Engineer: The target is the bacterial protein ArsC: MKPRILFLCTGNSARSQMAEALLTLIAGDHFDVASAGTHPVGVHPMTVAVMKELGVERSGYRSKSVQEFIGQQFDYVITVCDRAKETCPIFPSASRLLHWSFDDPASVTEAVRREAFVRVRDEIADRICRFCLQEMRLSPAALTCYCCVTDTTDRGR

The starting minibinder is: QTLKIEGITFTANEKTGTMTIKVEKTGKQFYVRVSGGKMMIFAPEKLTKKQKKELKKFFEKNLPKIVEKFPLFKKALEKVIEKFLN

Predicted starting complex, target first:
Amino acid sequence: MKPRILFLCTGNSARSQMAEALLTLIAGDHFDVASAGTHPVGVHPMTVAVMKELGVERSGYRSKSVQEFIGQQFDYVITVCDRAKETCPIFPSASRLLHWSFDDPASVTEAVRREAFVRVRDEIADRICRFCLQEMRLSPAALTCYCCVTDTTDRGR
Amino acid sequence: QTLKIEGITFTANEKTGTMTIKVEKTGKQFYVRVSGGKMMIFAPEKLTKKQKKELKKFFEKNLPKIVEKFPLFKKALEKVIEKFLN
Repeated sequence: MKPRILFLCTGNSARSQMAEALLTLIAGDHFDVASAGTHPVGVHPMTVAVMKELGVERSGYRSKSVQEFIGQQFDYVITVCDRAKETCPIFPSASRLLHWSFDDPASVTEAVRREAFVRVRDEIADRICRFCLQEMRLSPAALTCYCCVTDTTDRGR
Repeated sequence: QTLKIEGITFTANEKTGTMTIKVEKTGKQFYVRVSGGKMMIFAPEKLTKKQKKELKKFFEKNLPKIVEKFPLFKKALEKVIEKFLN
């Protein structure tokens, strides 16, 4: 009965892990959520750290191959990096295939890596909130987050 | 920078525009980010009606003190009350 969502990236180490954790946090009562990678490389420690800052305490963070999900049905498969879109074969069991582009927070120097992870985490959260409200038509009261983007037309009111 | 009032801890970093609001009794917390004309608030999961009422009273009493120390977060704290504590 819940829509089933698979987030994909290459490594399943940062962006798709954050997307899975964030959708679960924001609207987990409304979705069955998983994540995977085309070439899993282990969960980045900063992924765990920046999610813990939001109060997310997940045991069993695991970087998973998309091969583990072959034959399973998904309502949405959502690629979260450009490389996964280019290299991911068509997922034949998905009702919808979506692409959301986010920067790789691990590609920056160590000096700015935590800040990059926080920024990308919050960008993913904003996109998830908009997906829930605008595309899935959930009530704002069903979400555990609030996101407000300054509308240029509101400045003139 | 940290402010503790009546069992609630506010920890803010104005350089990043971030604040956590932790209810020490339960360990539940809000996370707030204010940056680049955007505001993002994550509420703790499953606040009870009683917990919401107690937090609403707490904020109504103490918001001026909190805002005096952390003025960057005034609008975000007002949104916490409006969106999550009614």

Analyst: Every structure and effect described here comes from a computational prediction, not a measurement.

Engineer: Is G37→N in the binder a gain, a loss or neutral for binding?

Analyst: Neutral, as predicted. The binder has no reliable placement on the target with either glycine or asparagine in this loop, so there are no contacts to compare. The starting design remains the parent.

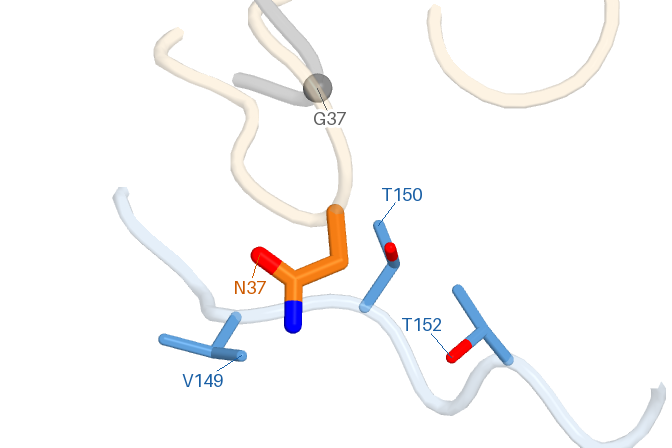
G37→N near target V149, T150 and T152, with the old side chain gray, the new one orange and target residues blue. Throughout, dashed lines are the polar contacts of just the one model drawn; a bond that most other predictions lack is treated as absent in the text.

Engineer: Would E45→P leave binding unaffected?

Analyst: No, predicted binding rises, and this candidate becomes the parent. The previously uncertain complex now has a defined arrangement, with P45 against target L25. Proline may help by stiffening the loop, or by removing a charge beside that leucine.

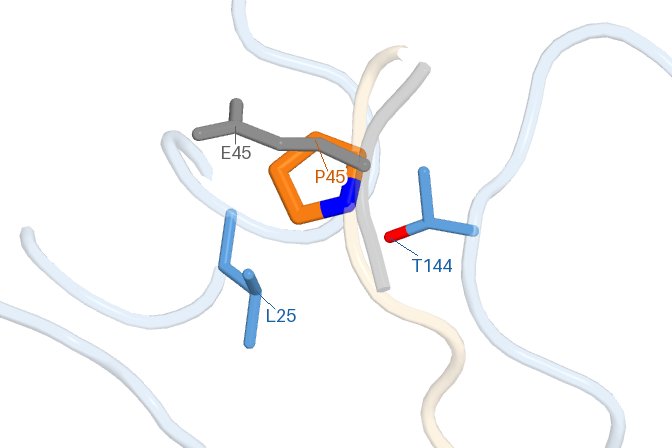
E45→P with target L25 and T144.

Engineer: Does F84→M retain, exceed or fall short of the parent's binding?

Analyst: It falls short in the prediction and is set aside. F84, in the binder's second helix, rests against target T144, C145 and Y146. Methionine loses T144, perhaps because a flexible chain covers this strand less well than a flat ring.

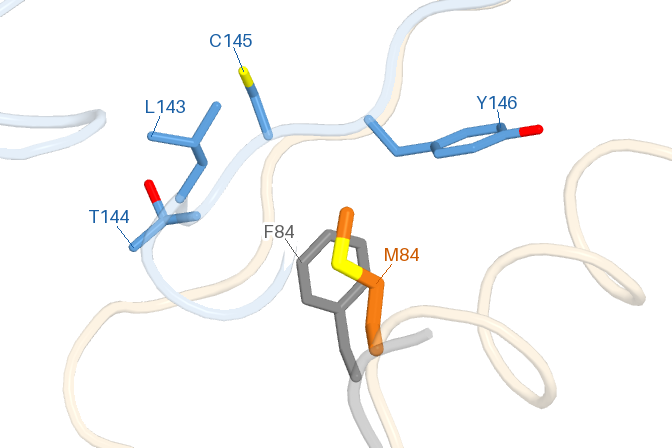
F84→M with target T144, C145 and Y146.

Engineer: How does F42→I change affinity?

Analyst: It probably raises it, giving a new parent. On the binder's fifth strand, F42 touches target L22, L25, I26, L54, A125 and C145, while isoleucine keeps only L25. That loss doesn't explain the improvement. Possibly the smaller, β-branched residue suits the strand and lets its neighbors settle.

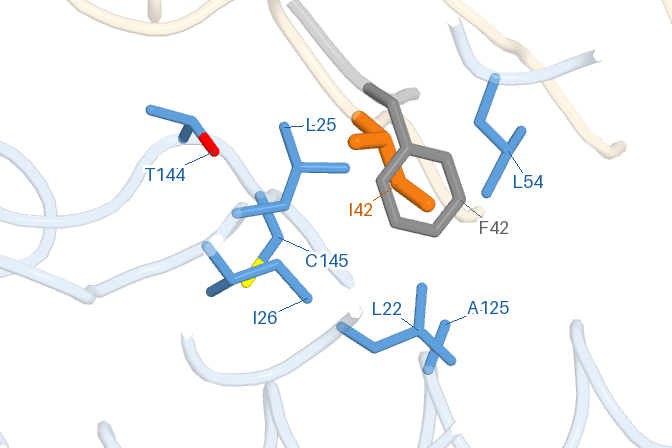
F42→I with target L22, L25, I26, L54, A125 and C145.

Engineer: Which way does M39→V shift affinity?

Analyst: Likely neither way, so the parent stays. M39, on the same strand, lies against target Y146 and C148. Valine gives up the packing with C148 but keeps Y146 and the backbone hydrogen bond to C148. Binder K38 also picks up target V149.

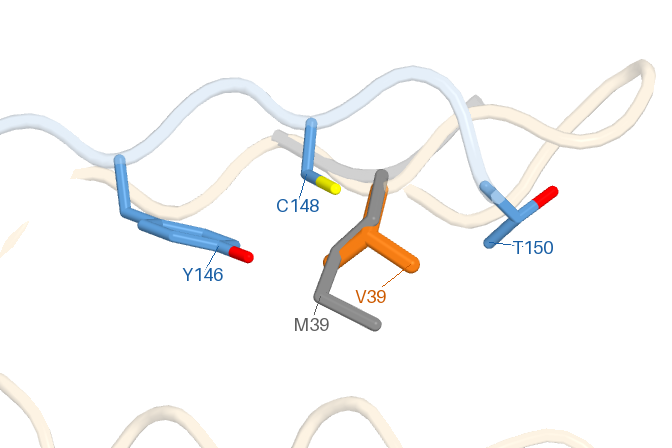
M39→V with target Y146, C148 and T150.

Engineer: Imagine the parent with only M39→F. How would its affinity compare?

Analyst: It is predicted to be comparable, and M39 stays. Phenylalanine preserves methionine's contacts, and binder K38 now leans on target C148. The backbone bond survives with all three hydrophobic residues, so it may matter more than side-chain size.

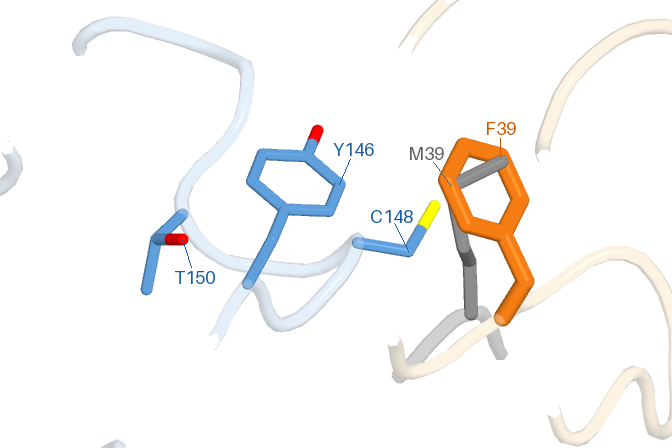
M39→F with target Y146, C148 and T150.

Engineer: On the parent that now carries I42, is F84→M a gain, a loss or neutral?

Analyst: Neutral in this prediction, and it isn't adopted. Here methionine touches target T144, C145 and Y146, just as phenylalanine does, and binder K38 gains a salt bridge with target D126. A substitution's effect can depend on its background.

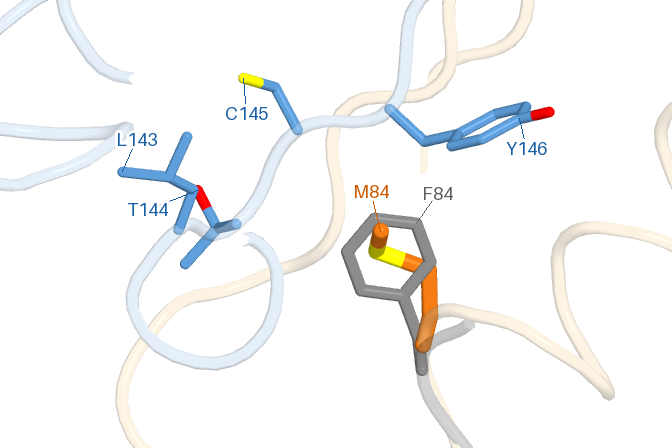
F84→M in the I42 background, with target T144, C145 and Y146.

Engineer: Would binding be unchanged by F84→L?

Analyst: No, it is expected to drop, so F84 stays. Leucine touches only target Y146, losing T144 and C145. Being hydrophobic seems insufficient here unless the side chain also spans the patch.

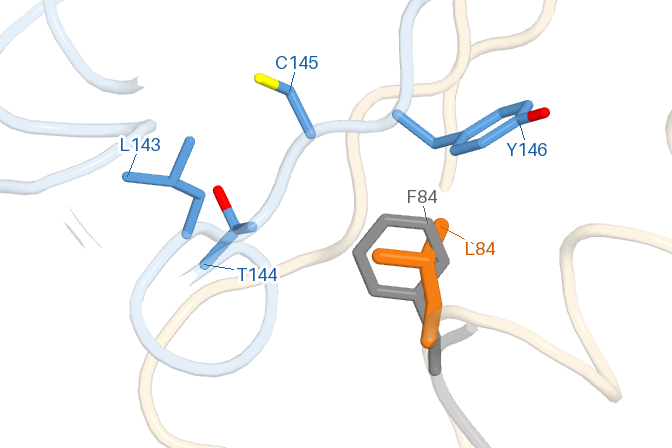
F84→L with target T144, C145 and Y146.

Engineer: Does I42→H match, beat or trail the parent?

Analyst: It trails far behind in predicted binding and is discarded. Histidine trades target L25 for I26, L54 and C145, placing a polar ring among nonpolar residues, which is probably costly. Binder Y31 also loses its hydrogen bond and packing with target D122, and binder M40 loses target D126.

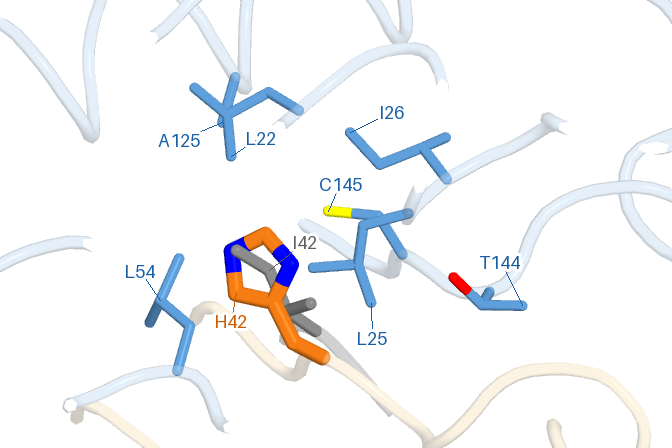
I42→H with target L25, I26, L54 and C145.

Engineer: What does Y31→D do to affinity?

Analyst: It probably lowers it sharply, so Y31 stays. This tyrosine on the fourth strand lies against target L54 and D122 and hydrogen-bonds to R121 and D122. With aspartate, the binder has no dependable placement. Losing the ring and bringing a negative charge toward D122 could both contribute.

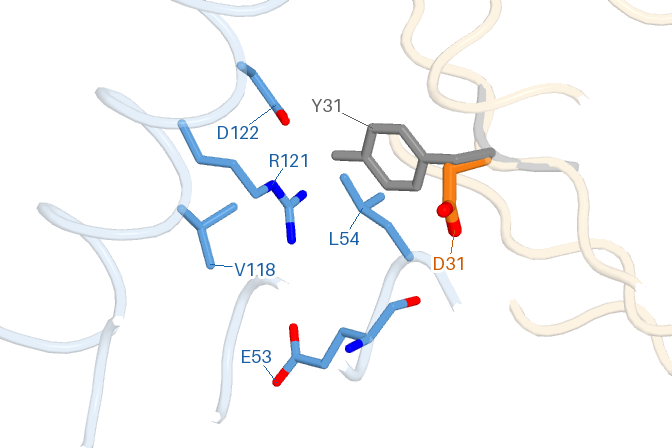
Y31→D laid onto the parent's pose, with target L54, R121 and D122.

Engineer: In which direction does Q29→R/K38→R move affinity?

Analyst: Strongly upward in the prediction, and both substitutions enter the parent. On the fourth strand, R29 keeps glutamine's hydrogen bond to the target E53 backbone and its contact with L54, but loses G55. On the fifth, K38 only grazes target C148, V149 and T150, whereas R38 forms a salt bridge with D126 and a backbone hydrogen bond to T150, despite sitting near the positive R130. Those new bonds are a plausible cause, but neither substitution appears alone, so neither can take the credit.

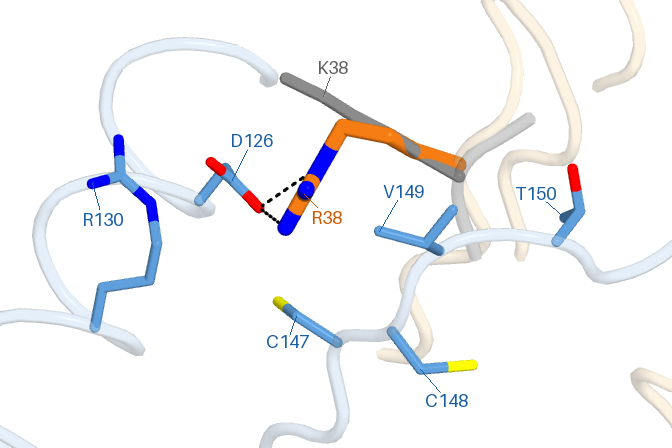
K38→R, one of the paired substitutions, with target D126, R130 and T150.

Engineer: Suppose only M40→L separates a candidate from this parent. How do they compare?

Analyst: The candidate has higher predicted affinity and becomes the parent. From the fifth strand, both residues rest against target helix residues D122, A125 and D126, and leucine loses methionine's contact with C147. The contacts don't explain the gain, though a less flexible side chain may fit the helix more neatly.

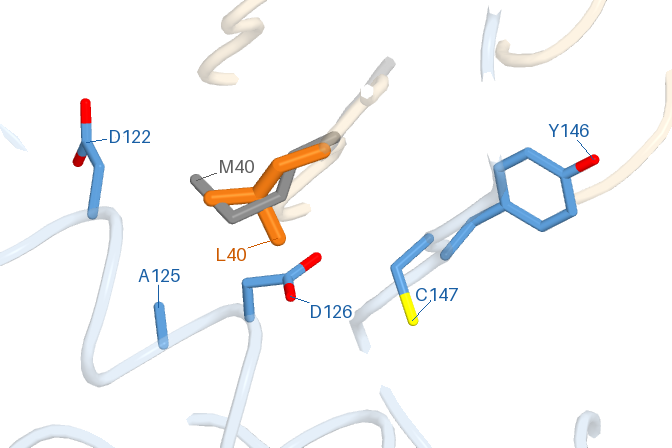
M40→L with target D122, A125, D126 and C147.

Engineer: Would you label K75→L a gain, a loss or neutral?

Analyst: Neutral by prediction, so K75 remains. Neither residue makes a lasting contact with the target from this spot on the second helix, so the added hydrophobic surface apparently finds no partner.

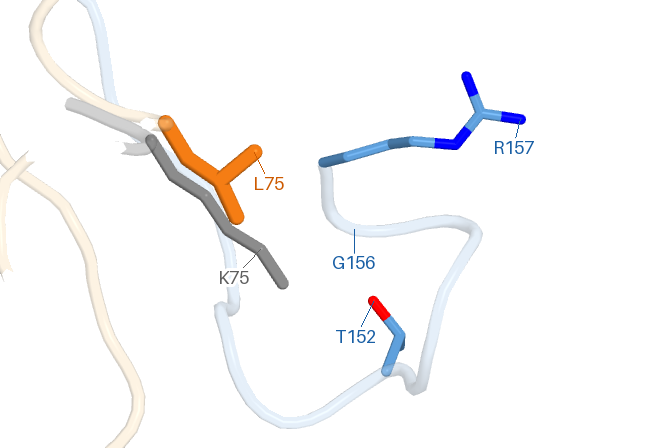
K75→L with target T152, G156 and R157.

Engineer: Is it true that P45→Q leaves binding unaffected?

Analyst: Yes, predicted binding is essentially unchanged, and P45 is kept. Glutamine still touches target L25 and adds hydrogen bonds to the backbone of T24 and L25. Since it does as well as proline, the earlier gain may reflect losing glutamate's charge more than stiffening the loop.

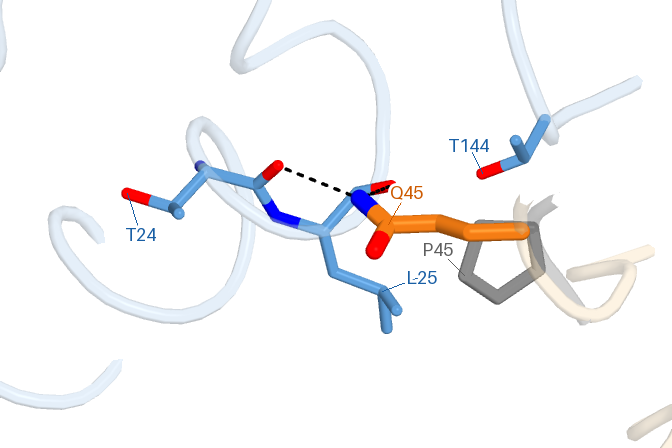
P45→Q with target T24, L25 and T144.

Engineer: Does F84→Y hold, surpass or fall below the parent's binding?

Analyst: It falls far below in the prediction and is dropped. The binder no longer settles convincingly on the target, so no new contacts can be read. Tyrosine adds only a hydroxyl, which suggests that the spot against target T144, C145 and Y146 lacks room or a partner for it.

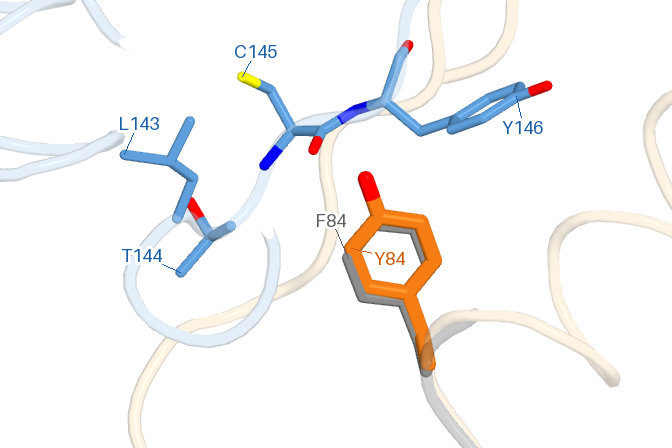
F84→Y laid onto the parent's pose, with target T144, C145 and Y146.

Engineer: How does G37→P affect affinity?

Analyst: It probably leaves it unchanged, so G37 stays. Proline preserves the loop's backbone hydrogen bonds with target T150, and both it and binder R38 gain contact with target V149. The extra packing brings no evident benefit.

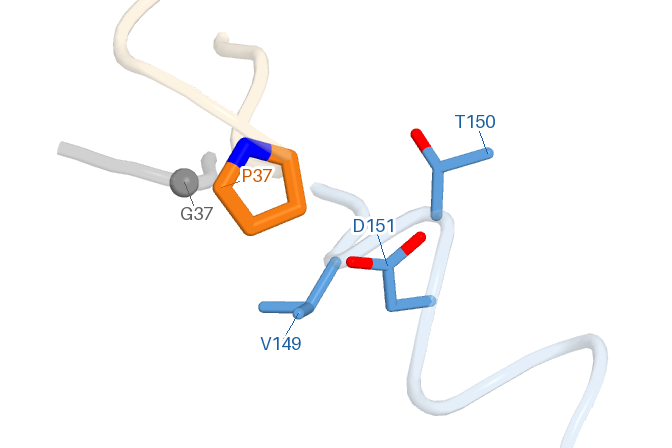
G37→P with target V149, T150 and D151, the old binder laid onto the new pose.

Engineer: Which design is best overall?

Analyst: The one carrying Q29→R/K38→R/M40→L/F42→I/E45→P. It has a confidently modelled interface and far better predicted binding than the start: QTLKIEGITFTANEKTGTMTIKVEKTGKRFYVRVSGGRMLIIAPPKLTKKQKKELKKFFEKNLPKIVEKFPLFKKALEKVIEKFLN

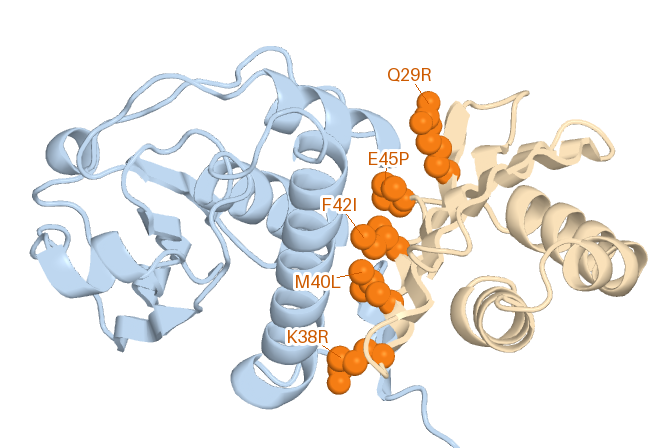
The whole final complex, with the target pale blue, the binder pale orange and the side chains that differ from the start as orange spheres.

Engineer: What does this target want from a binder?

Analyst: The predictions favor a strand that pairs with the target's own, through backbone hydrogen bonds from binder G37, M39, I41 and A43 to target T150, C148, Y146 and T144. Position 39 accepts hydrophobic residues of varied size. Binder F84 covers target T144 to Y146, with K79 and K83 also against Y146, and methionine matches it in only one background.

Against the target's helices, they favor compact hydrophobic residues: leucine at binder position 40, facing D122, A125 and D126, and isoleucine at 42, facing L25 and L54. An uncharged proline or glutamine suits position 45 beside target L25. Binder Y31 supplies both a ring and hydrogen bonds around target R121 and D122. Binder R33 and R38 form salt bridges with target D122 and D126, and R29 bonds to the E53 backbone, though R29 and R38 are supported only as a pair and R33 is never varied.

They disfavor aspartate at 31, histidine at 42, glutamate at 45, and leucine or tyrosine at 84. Extra contacts alone are a poor guide, since a side chain that touches less of the target can still give better predicted binding.